# Mutations in a nanobody designed against a DarT domain-containing protein

The target is a DarT domain-containing protein from Granulicella.

Target sequence: MDVPAFTQLFPKLYHLTFASNLPGIRQHGLLSTTALAKLHGFDEDELRATVTERRRCIQQLHGVTLRDQIPMNEKKMKTCLVGVSIPEWIALLNTKIFFFLSKEKALEFAGKYADYENVLLETDTAGLLTTHAEDATLCRIHPGAFLSNARPRGRNSFIPIAEYLYKKSRDTPAELTLDTAVPNILDISQITTLG

Starting nanobody, numbered sequentially: QVQLVESGGGVVQTGDSLMLSCTVSGHSFWLYNVGWFRQTPRKQREFVAAIAGVSGSTIYGNSVKGRFTVSRDNAKNMVYLRMNSLKPEDTAVYFCAVLNPLATRRRRVSQYGYWGQGTQVTVSS

In silico complex, binder last:
Amino acid sequence: MDVPAFTQLFPKLYHLTFASNLPGIRQHGLLSTTALAKLHGFDEDELRATVTERRRCIQQLHGVTLRDQIPMNEKKMKTCLVGVSIPEWIALLNTKIFFFLSKEKALEFAGKYADYENVLLETDTAGLLTTHAEDATLCRIHPGAFLSNARPRGRNSFIPIAEYLYKKSRDTPAELTLDTAVPNILDISQITTLG
Amino acid sequence: QVQLVESGGGVVQTGDSLMLSCTVSGHSFWLYNVGWFRQTPRKQREFVAAIAGVSGSTIYGNSVKGRFTVSRDNAKNMVYLRMNSLKPEDTAVYFCAVLNPLATRRRRVSQYGYWGQGTQVTVSS
């Protein structure tokens, strides 16, 4: 799929974060969990834990609020993962910045964290891909969500836009991911406090 | 301070293979995202390949995709570039470099902060 066609189909992307993260986003832009940990002076053990281990709850460390998906059965993770171990998969996800392609799915995920003040960034796709088109990948599934009948996933689940085959409605990607910082995220997004 | 030292360059013939090494000094090597670039006289540095520290994920320049493989050994603080099916147009000085933590583009020279001195690769006809 070419980038202009993608942008026309999906003119907005949706990123969830916590309100407590907005000051850092204003200062440094949108960063992956791994990039945040590097920036905020995590020691070796903190970096390794943050990057390669699954967090069971929301964690605050060095002024950064981190979250993972709700805890899941490790047996199901092992049956779904292809060519990667659980720590390798977690590390891969923690190097990425995630955008939902559906506002409804973003709001559904925000509901799972209703005890916290969530913020939705509604991002202009054209503005984002001016810088990131070559590094952006699409995923047919929500890679951090492991349901009882979760589909197979691995390194090959992240497909560059140019290589993504979109011929049928079931080919609709679930998420777009970036491996690099978005310093201008707030310049190209509308901010909505949820709840 | 991070220091990088390339090795393994040399003179080879068209169709040969060669493996370059990059030794990366400093604490926390497993976190470093390392890129390979190459430069010919009167040209800007060209992106060749990169490997992420944490995930191990790799990306390649279009001119080398399918021929070159980047890999790493965190126990030895090393990154490797295996170059197969070498062509005369692969002749260049090859540099390894560490990506800035706030980088926005992994393929851009300006996004890398620490550089090695380079190693010459010459591919004869």

All structures and outcomes here come from computational prediction, and none from experiment.

## S28R and R107F

In the starting binder, the first baseline, S28 in CDR1 hydrogen-bonds to target E44, and R107 in CDR3 forms a salt bridge with target E134. Swap in S28R and R107F, and predicted binding ends up much weaker. The mutant cannot be placed reliably on the target. Losing the salt bridge may contribute, but neither mutation is isolated.

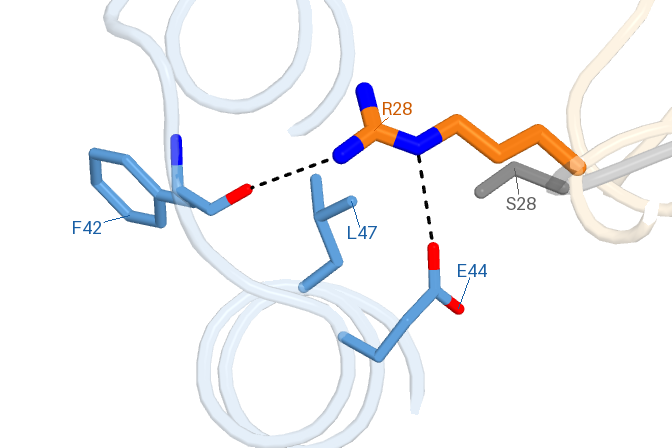
S28R near target F42, E44 and L47, with the old side chain gray, the new one orange and target residues blue. In every panel, a dashed line is a polar contact in that particular model; the text counts only contacts that most of the models share.

## V54T

V54 in CDR2 packs against target V51, A91 and T95. Predicted binding after V54T deteriorates sharply. T54 touches target L92 and hydrogen-bonds to T95 and, through its backbone, R155. Because threonine is close to valine in size, the loss suggests a preference for a nonpolar side chain.

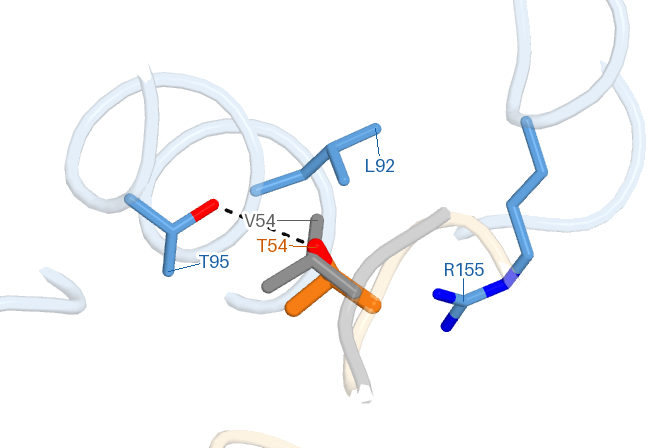
V54T with target L92, T95 and R155, the old binder superimposed on the new pose.

## L31Y

The binder's L31, in CDR1, rests against target K38 and L47, and its backbone hydrogen-bonds to K38. The L31Y mutant's engagement with the target is expected to fade markedly. No dependable binding mode emerges, possibly because the aromatic ring is too large for this site.

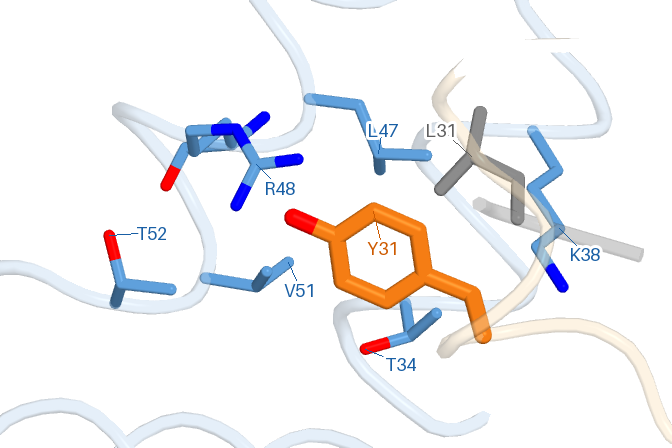
L31Y amid target T34, K38, L47, R48, V51 and T52.

## N33H and P101Y

N33 in CDR1 only grazes target K38, as P101 in CDR3 does target A35. With N33H and P101Y swapped in, the nanobody is predicted to be a weaker binder. H33 hydrogen-bonds to the backbone of target D179, and Y101 contacts target K38 and L39. Binder L31 loses its hydrogen bond to K38, which may offset these gains.

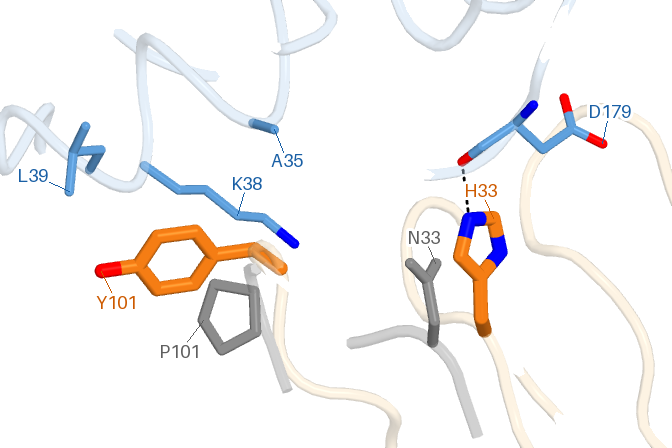
N33H and P101Y with target A35, K38, L39 and D179.

## N33Q

This mutant changes only the binder's N33, which lightly touches target K38. Modelled binding after N33Q deteriorates. Like histidine, glutamine hydrogen-bonds to the backbone of target D179, so fitting a larger residue here may cost more than that bond returns.

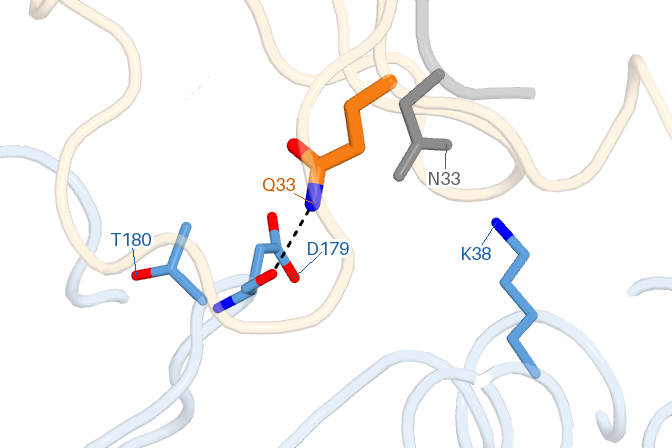
N33Q beside target K38, D179 and T180.

## L102I

L102 in CDR3 lies against the target's L31 and L39. The L102I mutant's engagement is predicted to intensify, and it becomes the baseline. I102 keeps the L39 contact, which binder P101 now shares, while binder S28 loses its hydrogen bond to E44. These shifts do not clearly explain the gain.

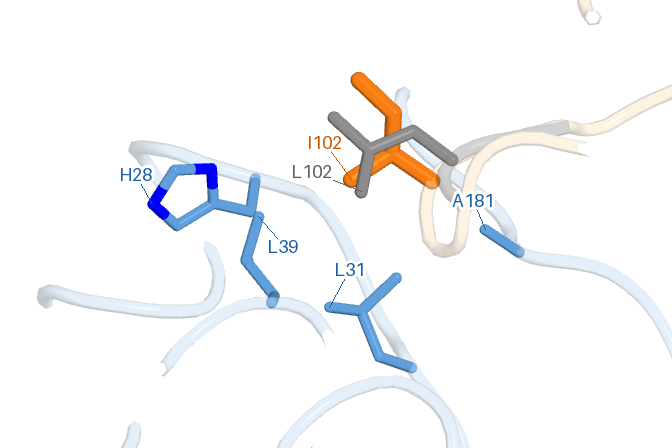
L102I with target H28, L31, L39 and A181.

## S28K

Binder S28 now only brushes target E44 and L47. Swap in S28K, and computed binding ends up far weaker. Despite the nearby acid, the lysine finds no stable partner, and binder P101 loses contact with target A35 and L39. A long side chain here may disturb how the loops sit.

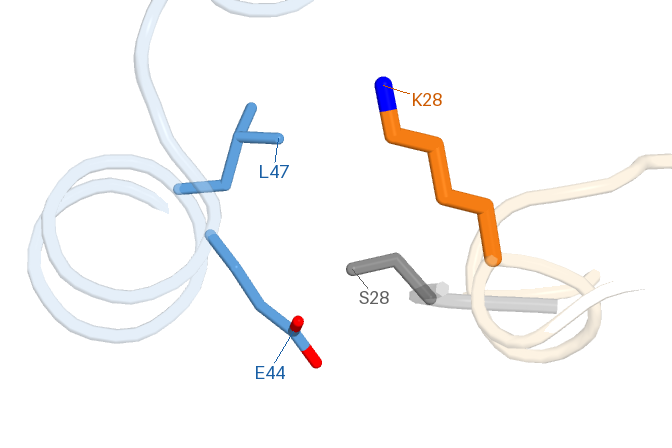
S28K near target E44 and L47.

## S28F and S55N

Both binder serines make marginal contact, S28 with target E44 and L47, and S55 in CDR2 with target L92 and R155. Predicted binding after S28F and S55N deteriorates greatly. F28 packs against target D43, E44 and L47, while N55 touches L92 and hydrogen-bonds to T95. The added contacts do not account for the loss, although bulk at position 28 is again a possible cause.

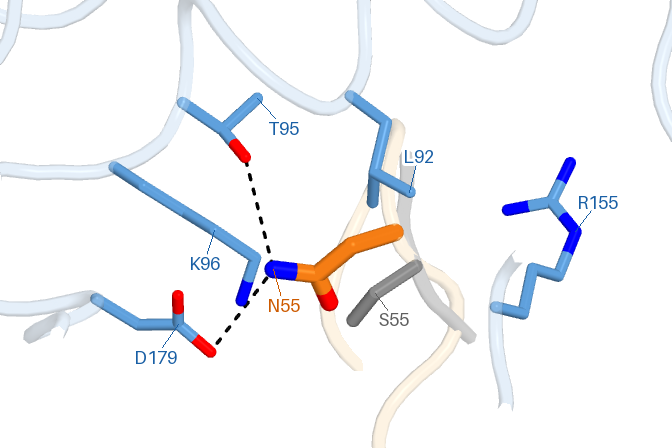
S55N with target L92, T95, K96, R155 and D179.

## L31Y and I102W

Binder L31 contacts target K38, L47 and V51, and binder I102 contacts target L39. With L31Y and I102W, modelled engagement fades severely, leaving no reliable pose. L31Y alone has a similar effect in the starting design, so the tryptophan's contribution is unknown.

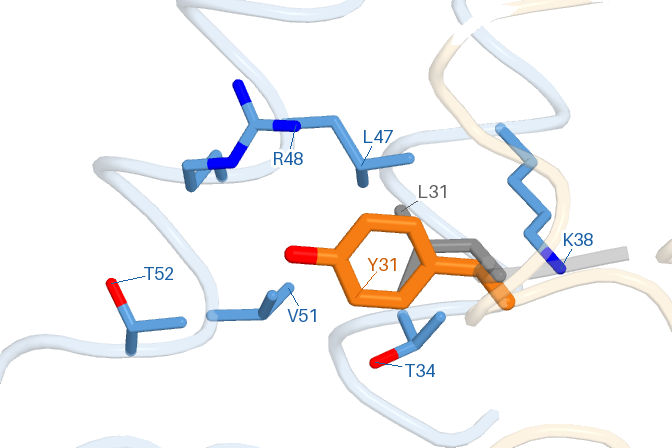
L31Y with target T34, K38, L47, R48, V51 and T52.

## T104K

T104 in CDR3 touches target P183 and makes a backbone hydrogen bond to T180. Swap in T104K, and the result is a stronger predicted binder, which becomes the baseline. K104 keeps both interactions and also packs against target T131. No salt bridge appears, so the benefit may come from lysine's reach.

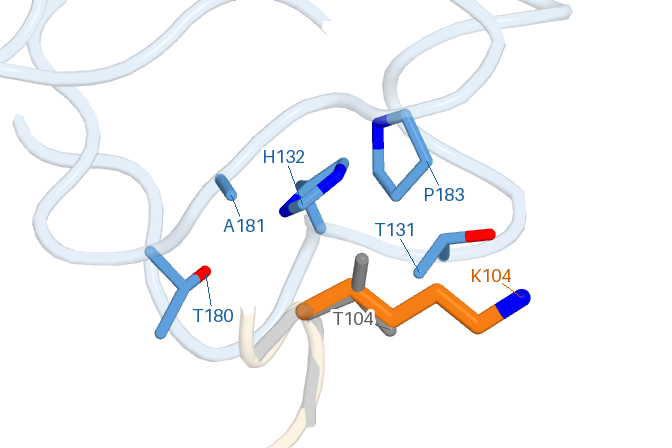
T104K among target T131, H132, T180, A181 and P183.

## W30D

W30 in CDR1 lies on target V51 and T52. Computed binding after W30D deteriorates steeply, and the binder's placement becomes uncertain. A small, charged aspartate probably cannot replace the broad indole surface against this helix.

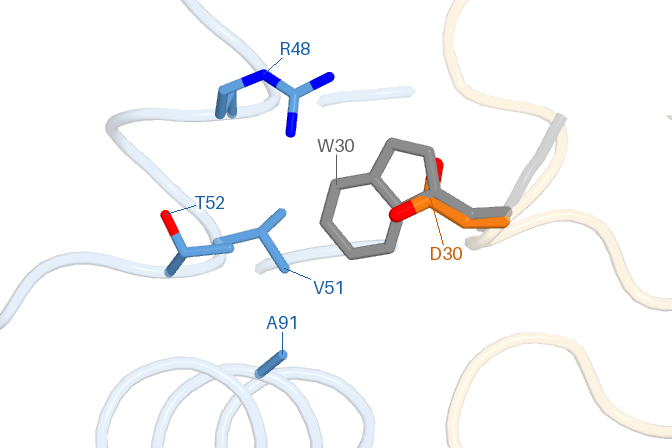
W30D superimposed on the earlier design's pose, with target R48, V51, T52 and A91.

## R106L and R107M

R106 and R107 in CDR3 form salt bridges with target D135 and E134, respectively. With R106L and R107M, engagement is expected to fade sharply. L106 rests on target T180, and M107 has no lasting contact. Removing the positive charges facing this acidic loop is the likely cause, though each mutation's share is unresolved.

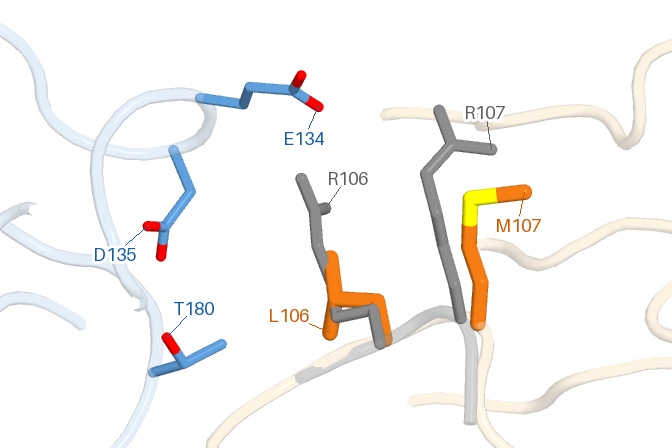
R106L and R107M with target E134, D135 and T180.

## A52R and G56L

Neither A52 nor G56, both in CDR2, consistently touches the target. Swap in A52R and G56L, and predicted binding ends up stronger, so both join the baseline. R52 forms salt bridges with target D135 and D179, while L56 merely skims R155. Nearby, binder V54 gains a backbone hydrogen bond to R155, and binder I59 meets E134. Charge pairing plausibly drives the gain, but neither mutation is tested alone.

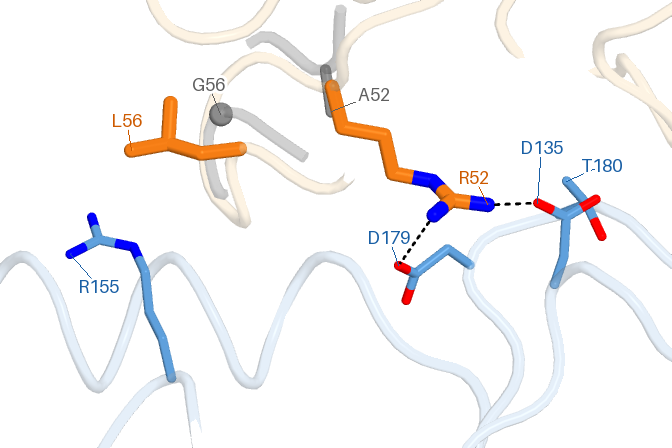
A52R and G56L with target D135, R155, D179 and T180.

## H27R and A103F

H27 in CDR1 packs against target E44, and A103 in CDR3 hydrogen-bonds to target A181, backbone to backbone. Modelled binding after H27R and A103F deteriorates substantially. F103 keeps that bond and packs against target A181 and P183, but R27 lies near the target's positive R48, and binder L31 loses its hydrogen bond to K38. Charge repulsion, the added bulk or both may be responsible.

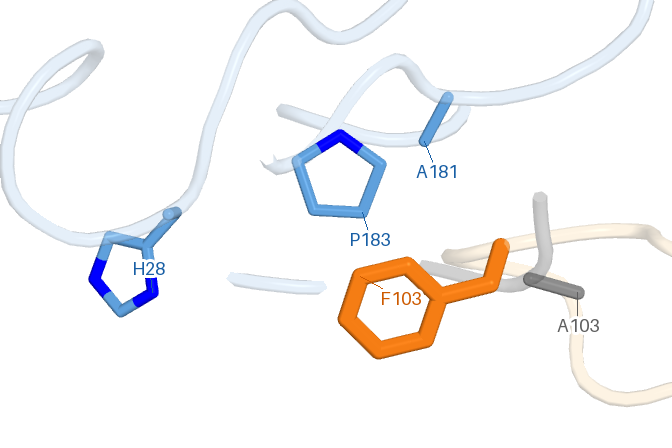
A103F beside target H28, A181 and P183.

## S28F and I59W

Binder S28 grazes target E44 and L47, and I59 in CDR2 leans on target E134. With S28F and I59W, predicted engagement fades greatly. F28 packs against E44 and L47 and W59 stays on E134, while binder K104 loses a backbone hydrogen bond to target H132. The result fits a size limit at position 28, though W59 may also contribute.

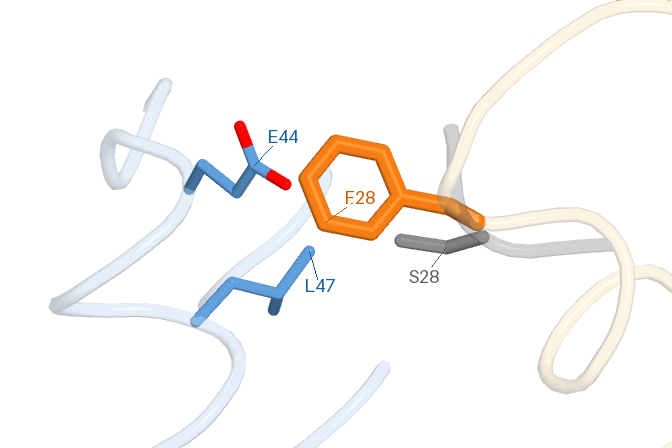
S28F with target E44 and L47.

## I102L

Binder I102 now touches the target's L31 and L39, and I102L restores the starting residue. Swap it in, and the mutant is predicted to bind much like the baseline, which keeps isoleucine. L102 makes the same contacts, so isoleucine's earlier advantage seems to depend on the surrounding sequence.

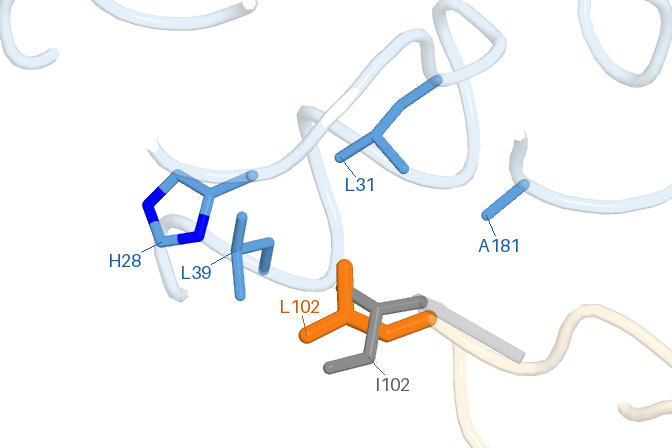
I102L with target H28, L31, L39 and A181.

## The final design and what the predictions favor

The best design carries A52R, G56L, L102I and T104K, and its predicted binding is far stronger than that of the starting nanobody.

Final sequence: QVQLVESGGGVVQTGDSLMLSCTVSGHSFWLYNVGWFRQTPRKQREFVAAIRGVSLSTIYGNSVKGRFTVSRDNAKNMVYLRMNSLKPEDTAVYFCAVLNPIAKRRRRVSQYGYWGQGTQVTVSS

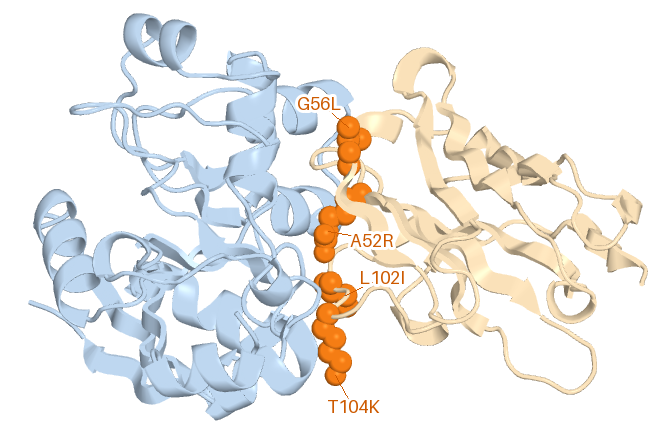
The final complex, with the target pale blue, the binder pale orange and the mutated side chains as orange spheres.

The predictions favor positive charge facing the target's acidic loops, with binder R52, R106 and R107 pairing with target E134, D135 and D179. Alongside them, binder A103 and K104 supply backbone hydrogen bonds, and the long lysine reaches target T131 and P183.

On the mainly helical surface, they favor hydrophobic binder residues of particular sizes: tryptophan at 30, leucine at 31, valine at 54, and isoleucine or leucine at 102.

They disfavor aspartate at binder position 30, tyrosine at 31, threonine at 54, and joint loss of the arginines at 106 and 107. Larger residues at 28 and 33 also fare poorly, although several appear only in double mutants. Extra contacts alone are a poor guide, since several mutants gain them and still lose predicted affinity.